# Nanobody design against a substrate-binding domain-containing protein

The target was a substrate-binding domain-containing protein from Actinomycetes.

Target sequence: MSGERAMRRLLERRPDVDAVLAASDQMAVGALGALRRAGRRVPDDVAVVGFDDAPVARQVRPRLTTVRQPAEDLGARLARELRACTGGRPNTERGVVLRTKLIIRESG

Starting nanobody, numbered sequentially like the target: QVQLVESGGGLVQPGGRLRLSCAASGFTSSGYSAQWYRQSPGTERELVAAIARPGGLTDYGDSVKGRFTISRDNAKTTVYLEMNSLKPEDTATYYCSAYHGDRQYWGRGTQVTVSS

Co-folded model of the target and the binder:
């Protein structure tokens, strides 16, 4: 996985790294593999945080700390967010409010 | 050997402030991810705030957002909850929690009572 290669290169460049934010949970899983092969413990030596809260975040060990985002992709969200704020935003309710949630697990 | 100890609770008037501390021992790194929960008698434990290890990534429960701040002093292995604009509904036992290995650890809790 590209996460494994990226982590390996990061360890070569910065052997003192103690926390990694991965662009996705899949990349975070690759980073876990690279850290394990390098003898680094997660989270004790290096914390790892993913993104998406995909099912894999609960299936790996340690389970991933990650960020949950609504099912809407970022590009479509930005375009619709402007329209929702202008034309579709209710008075007090909550229409679509795009929020991330931090989900703490064992990895970081 | 992992231990979490909360302190800083007490009795405070509405609108008041408190700072809770969670001191950790038995961790092997300079920082750890942590969560604050609270629970009133007869209710389920409610997540109040969370802090991940990298970059100070934080999150809050909707009822406390804007009033509470979680922070961490990695040099002292201590996590804080700064509580402002306290309301009677914030009355609860507050628990610190953190993961170590494959286990979630909990402190014994500290009582916060907001009453006039």
């Amino acid at each position: 996985m590209s996460g494994e290669r990226a982590m390996r290169r990061l360890l070569e460049r910065r052997p003192d790294v103690d926390a990694v934010l991965a662009a996705s949970d899949q990349m975070a899983v690759g980073a876990l593999g690279a850290l394990r092969r390098a003898g680094r413990r997660v989270p004790d030596d290096v914390a790892v945080v993913g993104f998406d809260d995909a099912p894999v975040a609960r299936q790996v060990r340690p389970r991933l700390t990650t960020v949950r985002q609504p099912a809407e992709d970022l590009g479509a969200r930005l375009a619709r967010e402007l329209r929702a704020c202008t034309g579709g935003r209710p008075n007090t309710e909550r229409g679509v409010v795009l929020r991330t949630k931090l989900i703490i697990r064992e990895s970081g | 050997q992992v231990q979490l100890v909360e302190s800083g609770g007490g009795l405070v008037q509405p609108g008041g402030r408190l700072r809770l501390s969670c001191a950790a021992s038995g961790f092997t790194s300079s920082g750890y991810s942590a969560q604050w929960y609270r629970q009133s008698p007869g209710t389920e434990r409610e997540l109040v705030a969370a802090i991940a290890r990298p970059g100070g990534l934080t999150d809050y429960g909707d009822s406390v957002k804007g009033r509470f701040t979680i922070s961490r002093d990695n040099a002292k292995t201590t996590v804080y909850l700064e509580m402002n604009s306290l309301k009677p509904e914030d009355t609860a036992t507050y628990y610190c929690s953190a993961y170590h290995g494959d286990r979630q650890y909990w402190g014994r809790g500290t009582q916060v009572t907001v009453s006039s």

Every structure and binding outcome here was computed, and none was measured.

## CDR3 and the target's C-terminal end

The first candidate was S29N+Y99L. Binder Ser29 had only grazed target Asp44, while Tyr99 in CDR3 lay against target Ile104, Arg105 and Glu106. Predicted affinity decreased sharply, and no reliable pose emerged. Losing the broad aromatic face was a plausible cause, though the replacements were not separated.

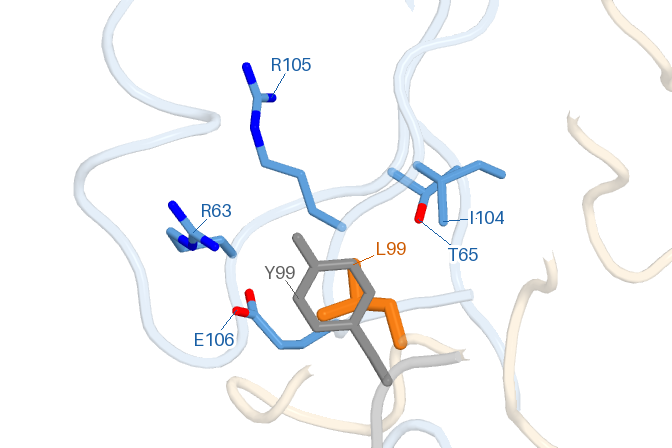
Y99L near target Ile104, Arg105 and Glu106, with the old side chain gray, the new one orange and target residues blue. The close-ups each come from a single predicted structure, whose polar contacts are dashed; the text goes by what most predictions agree on, which may be fewer bonds.

D102I replaced a binder aspartate that just reached target Glu106. It scored below the starting design. Isoleucine made the same marginal contact, so the contacts offered no explanation.

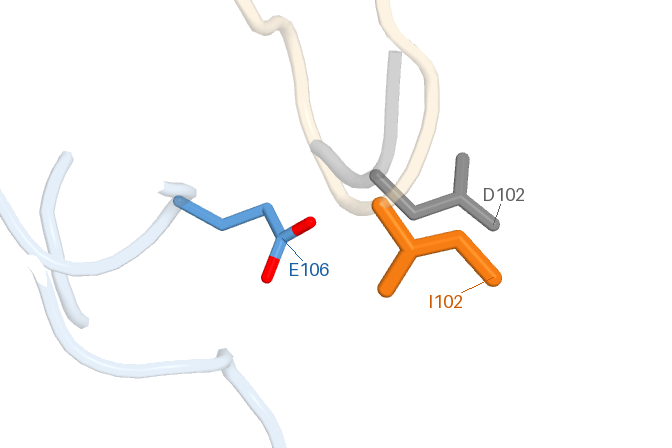
D102I beside target Glu106.

Y99H changed only the binder tyrosine resting on target Ile104, Arg105 and Glu106. The result was a predicted loss. Histidine merely brushed those residues, suggesting that its smaller, more polar ring could not cover the same surface.

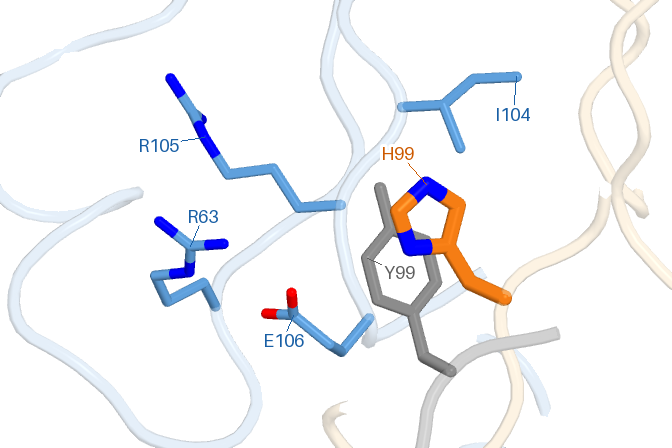
Y99H with target Arg63, Ile104, Arg105 and Glu106.

S29R+D59V+D102R altered the binder's glancing contacts with target Asp44 and Glu106, along with Asp59 in CDR2. That aspartate packed against target Lys101 and Leu102, formed a salt bridge with the lysine and hydrogen-bonded to the leucine's backbone. The candidate came out far behind in the prediction, without a trustworthy pose. Valine's side chain could make neither polar interaction, but either arginine might also have contributed.

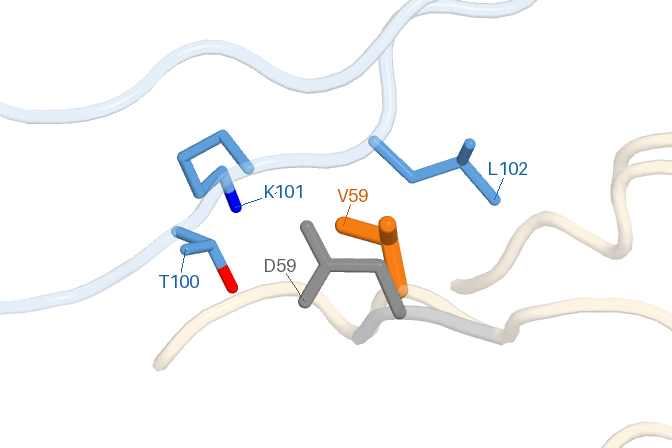
D59V near target Thr100, Lys101 and Leu102.

## CDR2 and the target's strands

A52I enlarged a binder alanine that sat against target Leu102. Predicted affinity decreased. Isoleucine reached target Val49 as well, and binder Ser29 gained a hydrogen bond to the backbone of target Asp44, but binder Arg53 lost its main-chain hydrogen bond with target Gly108. The added bulk probably nudged CDR2 out of place.

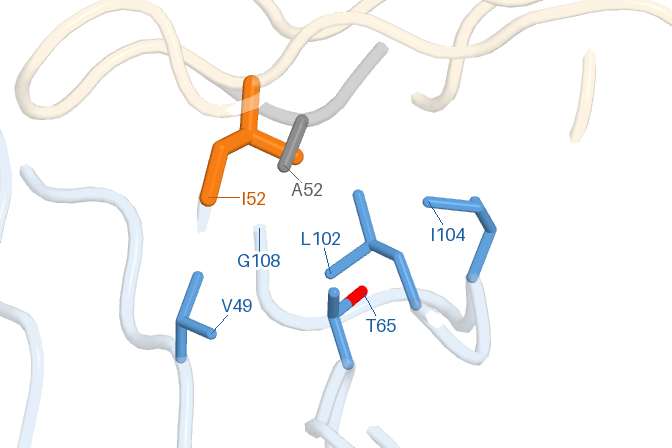
A52I among target Val49, Leu102, Ile104 and Gly108.

G55F put a side chain on a binder glycine that had no persistent contact with the target. This brought a predicted gain, and the candidate became the running best. Phenylalanine settled on the strand formed by target Ala19, Val20 and Leu21, probably burying nonpolar surface that glycine had left uncovered. Binder Pro54 now met target Ala47. Binder Arg53 gave up its hydrogen bond to the backbone of target Asp18, while gaining packing against target Pro43 and a salt bridge with Asp44.

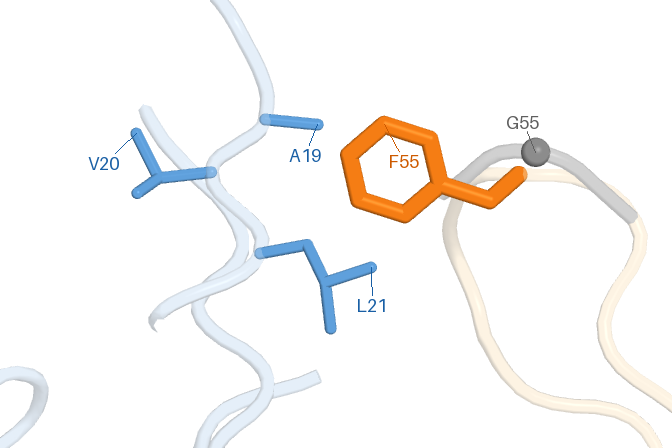
G55F with target Ala19, Val20 and Leu21.

Next came L57M, at a binder leucine touching target Val49 and Leu102. It scored above the running best and was carried forward. Methionine had the same partners, so the contacts did not account for the difference; its flexible, unbranched chain may have fitted the hydrophobic surface more comfortably.

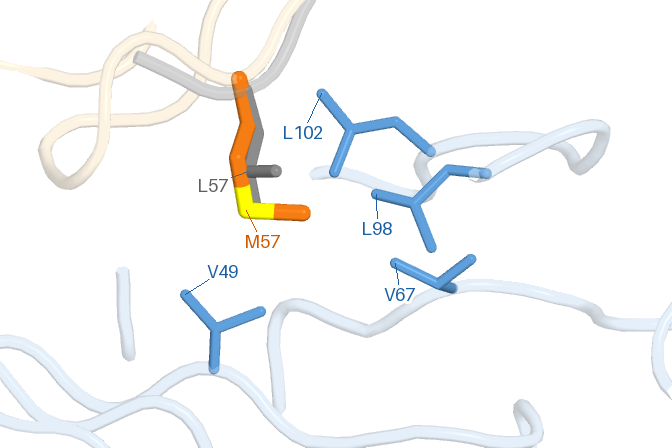
L57M with target Val49, Val67, Leu98 and Leu102.

In A50V+F55A+D102Y, binder Ala50 had rested on target Ile104, Phe55 on target Ala19, Val20, Leu21 and Cys85, and Asp102 lightly on target Glu106. The combination came out behind in the prediction. The pose shifted: Val50 added target Leu102, Tyr102 lay against target Pro62 and Glu106, and binder Met57 reached target Leu21. However, Ala55 held no lasting contact, and binder Ala52, Arg53 and Pro54 each lost some packing. Removing the phenyl ring was the likeliest cost, consistent with the earlier effect of adding it.

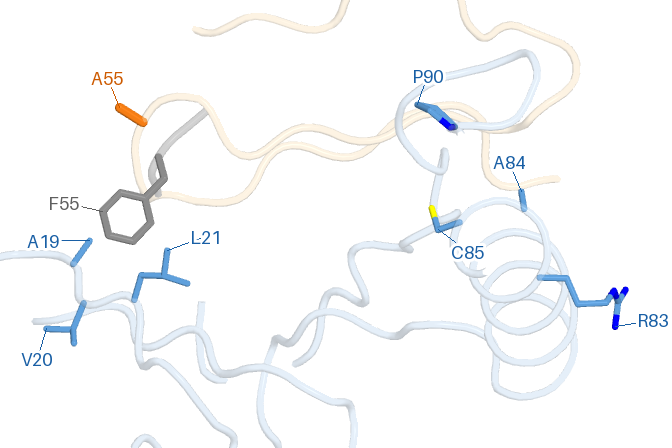
F55A with target Ala19, Val20, Leu21 and Cys85.

Q35W+R53T replaced binder Gln35, which leaned on target Ile104, and Arg53, which contacted target Pro43, Ala47 and Gly108. The arginine also hydrogen-bonded to the backbones of Pro43 and Gly108. A large predicted loss followed, and the complex could not be modelled with confidence. Threonine probably lacked the arginine's reach, and tryptophan may have crowded the interface.

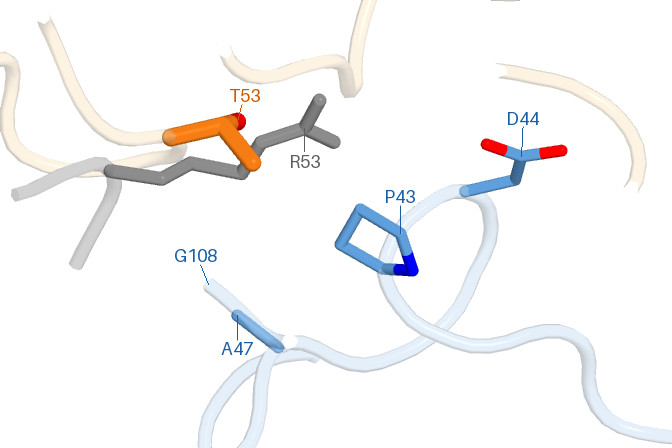
R53T near target Pro43, Asp44, Ala47 and Gly108.

R53N+F55W changed that same binder arginine and the phenylalanine covering target Ala19 through Leu21 and Cys85. Predicted affinity decreased steeply, with no dependable pose. Asparagine may have been too short or tryptophan too large; the pair could not distinguish these possibilities.

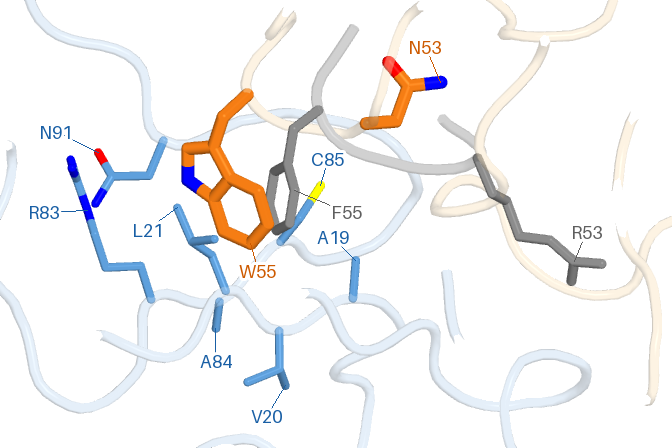
F55W, made together with R53N, near target Ala19, Val20, Leu21 and Cys85.

Y32H+A50V+P54A involved binder Tyr32, which had no stable target contact, Ala50 on target Ile104, and Pro54 on target Ala19, Ala47, Val49 and Gly108. The candidate came out ahead in the prediction, and all three replacements were kept. In a shifted pose, His32 still had no regular partner, Val50 spanned target Leu102 and Ile104, and Ala54 formed a main-chain hydrogen bond with target Gly108. Binder Thr28 gained a hydrogen bond to target Asp44, and Arg53 gained one to that residue's backbone, while binder Ser33, Ala52 and Met57 lost some packing.

Alanine has the backbone NH that proline lacks, which could explain the new bond to the target. Still, no replacement could be credited alone, and A50V had also appeared in a candidate with a predicted loss.

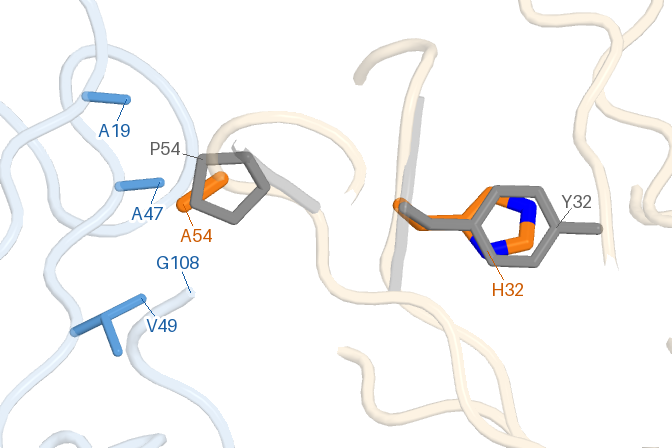
P54A, made together with Y32H, near target Ala19, Ala47, Val49 and Gly108.

A52Y+F55Y+G101R followed. Binder Ala52 now only skimmed target Leu102, Ile104 and Gly108, Phe55 covered target Ala19 through Leu21, and Gly101 grazed target Glu106. The candidate scored far below the running best and yielded no convincing pose. Crowding at position 52 would fit the isoleucine result, although the hydroxyl at 55 or the new arginine could also have mattered.

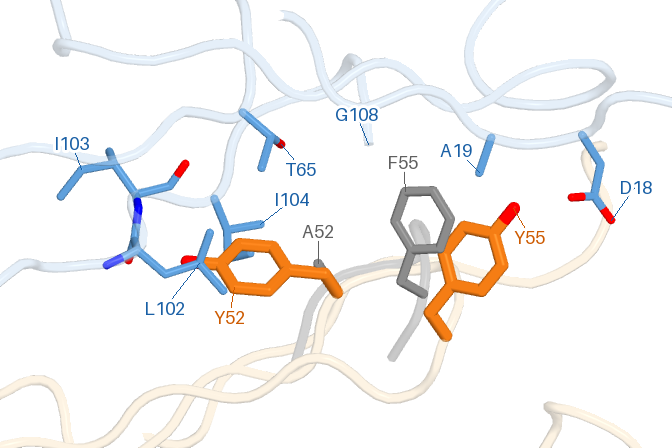
F55Y and A52Y near target Asp18, Ala19, Leu102, Ile104 and Gly108.

## CDR1, CDR2 and the target's loops

S29Y+I51V replaced two peripheral binder residues, Ser29 near target Asp44 and Ile51 near target Ile104. Predicted affinity increased, making this the running best. Tyr29 packed against Asp44, whereas Val51 remained as marginal as its predecessor. The ring's added surface was the more apparent explanation, though it was not tested without I51V.

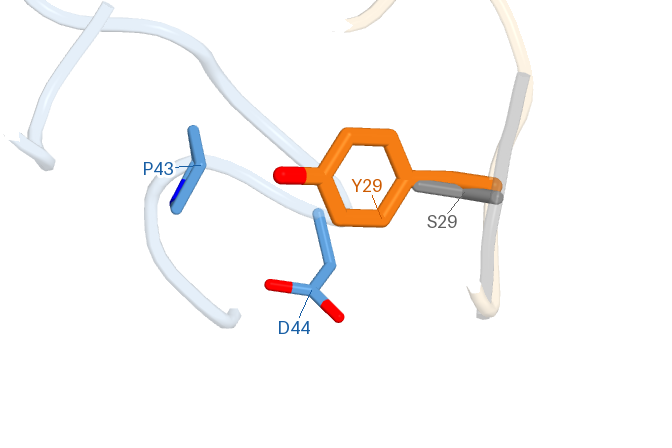
S29Y beside target Pro43 and Asp44.

R53N+A54W changed both binder residues whose main chains bonded to target Gly108. Arg53 also hydrogen-bonded to the backbones of target Pro43 and Asp44 and packed against Pro43, Ala47 and Gly108. The predicted loss was large, and no credible pose was found. Shortening the arginine and forcing an indole into this close backbone approach were both plausible causes.

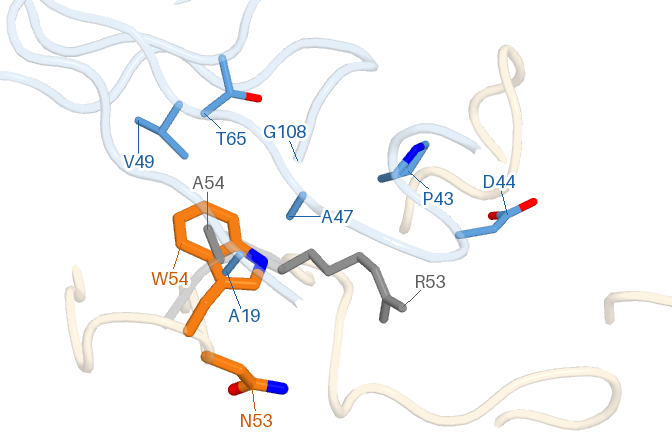
A54W and R53N near target Pro43, Asp44, Ala47, Val49 and Gly108.

S33A removed the hydroxyl from a binder serine that lightly touched target Ile104, Arg105 and Gly108. Predicted affinity was essentially unchanged, and serine stayed. Alanine still brushed Ile104 and Gly108, so the hydroxyl seemed to contribute little.

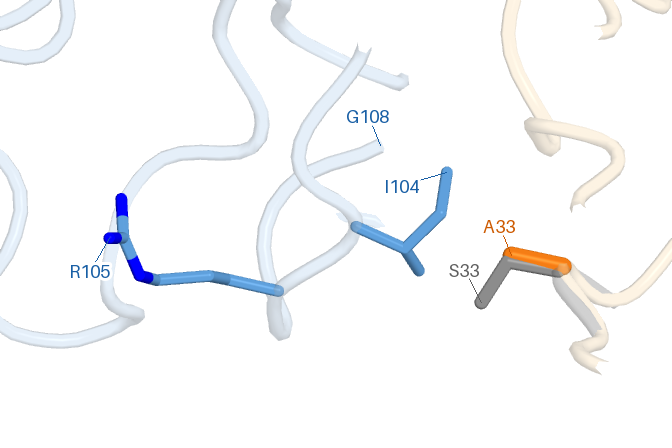
S33A with target Ile104, Arg105 and Gly108.

In T28N+D59E+G101E, binder Thr28 had hydrogen-bonded to target Asp44, and Gly101 had just reached target Glu106. Binder Asp59 had packed against target Lys101 and Leu102 and bonded to the latter's backbone. The candidate fell far behind in the prediction, its pose unresolved. A glutamate near Glu106 might have been repelled, and asparagine might have disturbed the bond to Asp44.

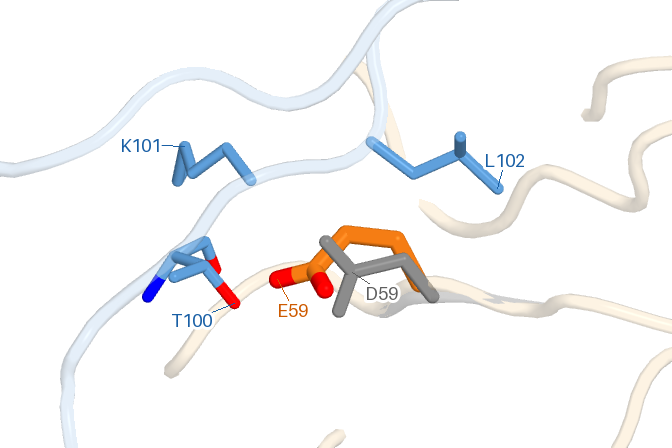
D59E, from the combined candidate, near target Thr100, Lys101 and Leu102.

D59E was then tried alone, lengthening the binder aspartate at target Lys101 and Leu102. It scored below the running best. Glutamate kept the packing and the backbone hydrogen bond, leaving the loss unexplained by contacts, though the extra methylene may have strained the fit. The milder outcome suggested that T28N, G101E or both had added to the preceding loss.

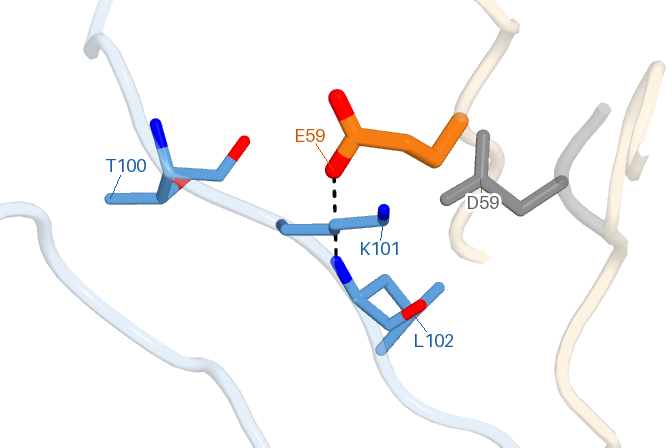
D59E alone with target Thr100, Lys101 and Leu102.

Y29K exchanged the binder tyrosine lying against target Asp44 for a positive side chain. Predicted affinity decreased. Lysine still packed there and added a hydrogen bond to the aspartate's backbone, but formed no salt bridge. A rigid ring may have suited this spot better than a flexible charged chain.

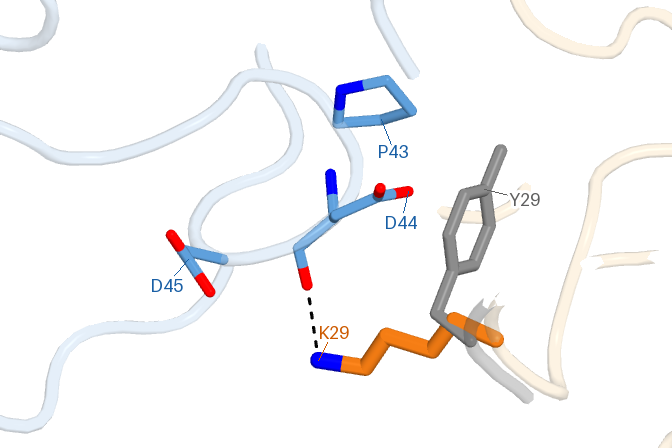
Y29K beside target Pro43, Asp44 and Asp45.

R53I changed only the binder arginine engaging target Pro43, Asp44, Ala47 and Gly108. It produced a large predicted loss. Isoleucine had no sustained target contact, and binder Thr28 and Tyr29 both lost their hold on target Asp44. Binder His32 bonded to that aspartate instead, while Ser33 packed against target Ile104 and Phe55 reached target Val49. These additions did not compensate, suggesting that the arginine had also positioned its neighbours, in keeping with the threonine and asparagine candidates.

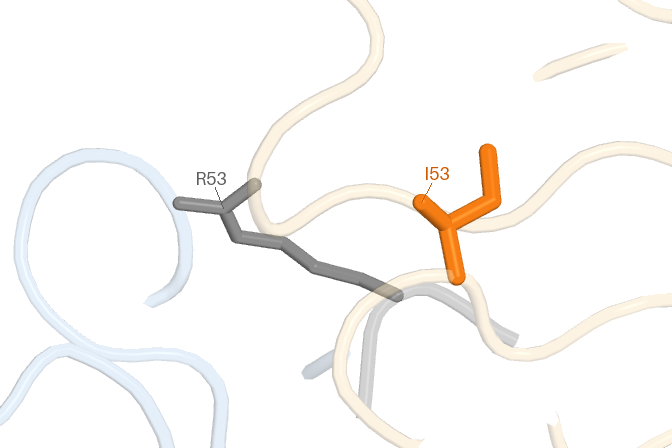
R53I, with no target residue close enough to be drawn.

## The whole interface

The best design overall was the one obtained with S29Y+I51V, carrying S29Y+Y32H+A50V+I51V+P54A+G55F+L57M relative to the start. It came out far ahead of the starting nanobody in the prediction, with a confidently modelled interface.

Final sequence: QVQLVESGGGLVQPGGRLRLSCAASGFTYSGHSAQWYRQSPGTERELVAVVARAFGMTDYGDSVKGRFTISRDNAKTTVYLEMNSLKPEDTATYYCSAYHGDRQYWGRGTQVTVSS

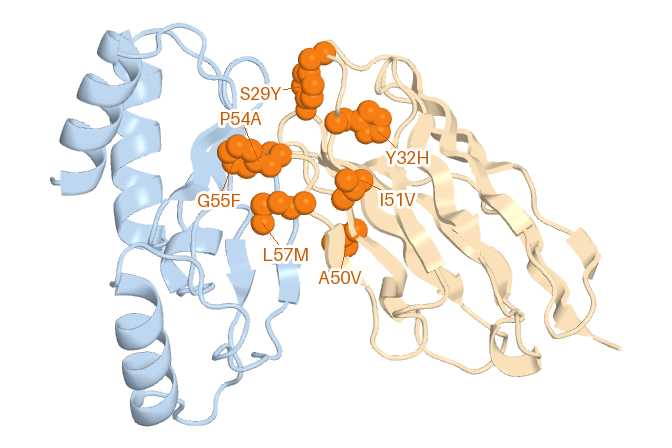
The final complex, with the target pale blue, the binder pale orange and side chains that differ from the start as orange spheres.

The predictions favored an interface centred on CDR2. Binder Arg53 supplied length and hydrogen-bond donors for the backbone of target Pro43 and Asp44, while the main chain of binder Arg53 and Ala54 bonded to target Gly108. The nonpolar target surfaces suited Phe55 over Ala19 through Leu21, Met57 on Leu102, and Val50 across Leu102 and Ile104, although the valine's own contribution was never isolated.

Around this core, the predictions favored the short binder Asp59 at target Lys101 and Leu102, and the broad ring of Tyr99 over target Ile104 through Glu106. Binder Gln35 also rested on target Ile104, and Thr28 and Tyr29 offered a hydrogen bond and an aromatic face to target Asp44.

They argued against replacing binder Arg53, enlarging Ala52, shrinking Tyr99, lengthening Asp59, or putting lysine at 29 or isoleucine at 102. Tryptophan at binder position 35, 54 or 55 and tyrosine at 55 appeared only in combinations with large predicted losses, so the case against them was less certain.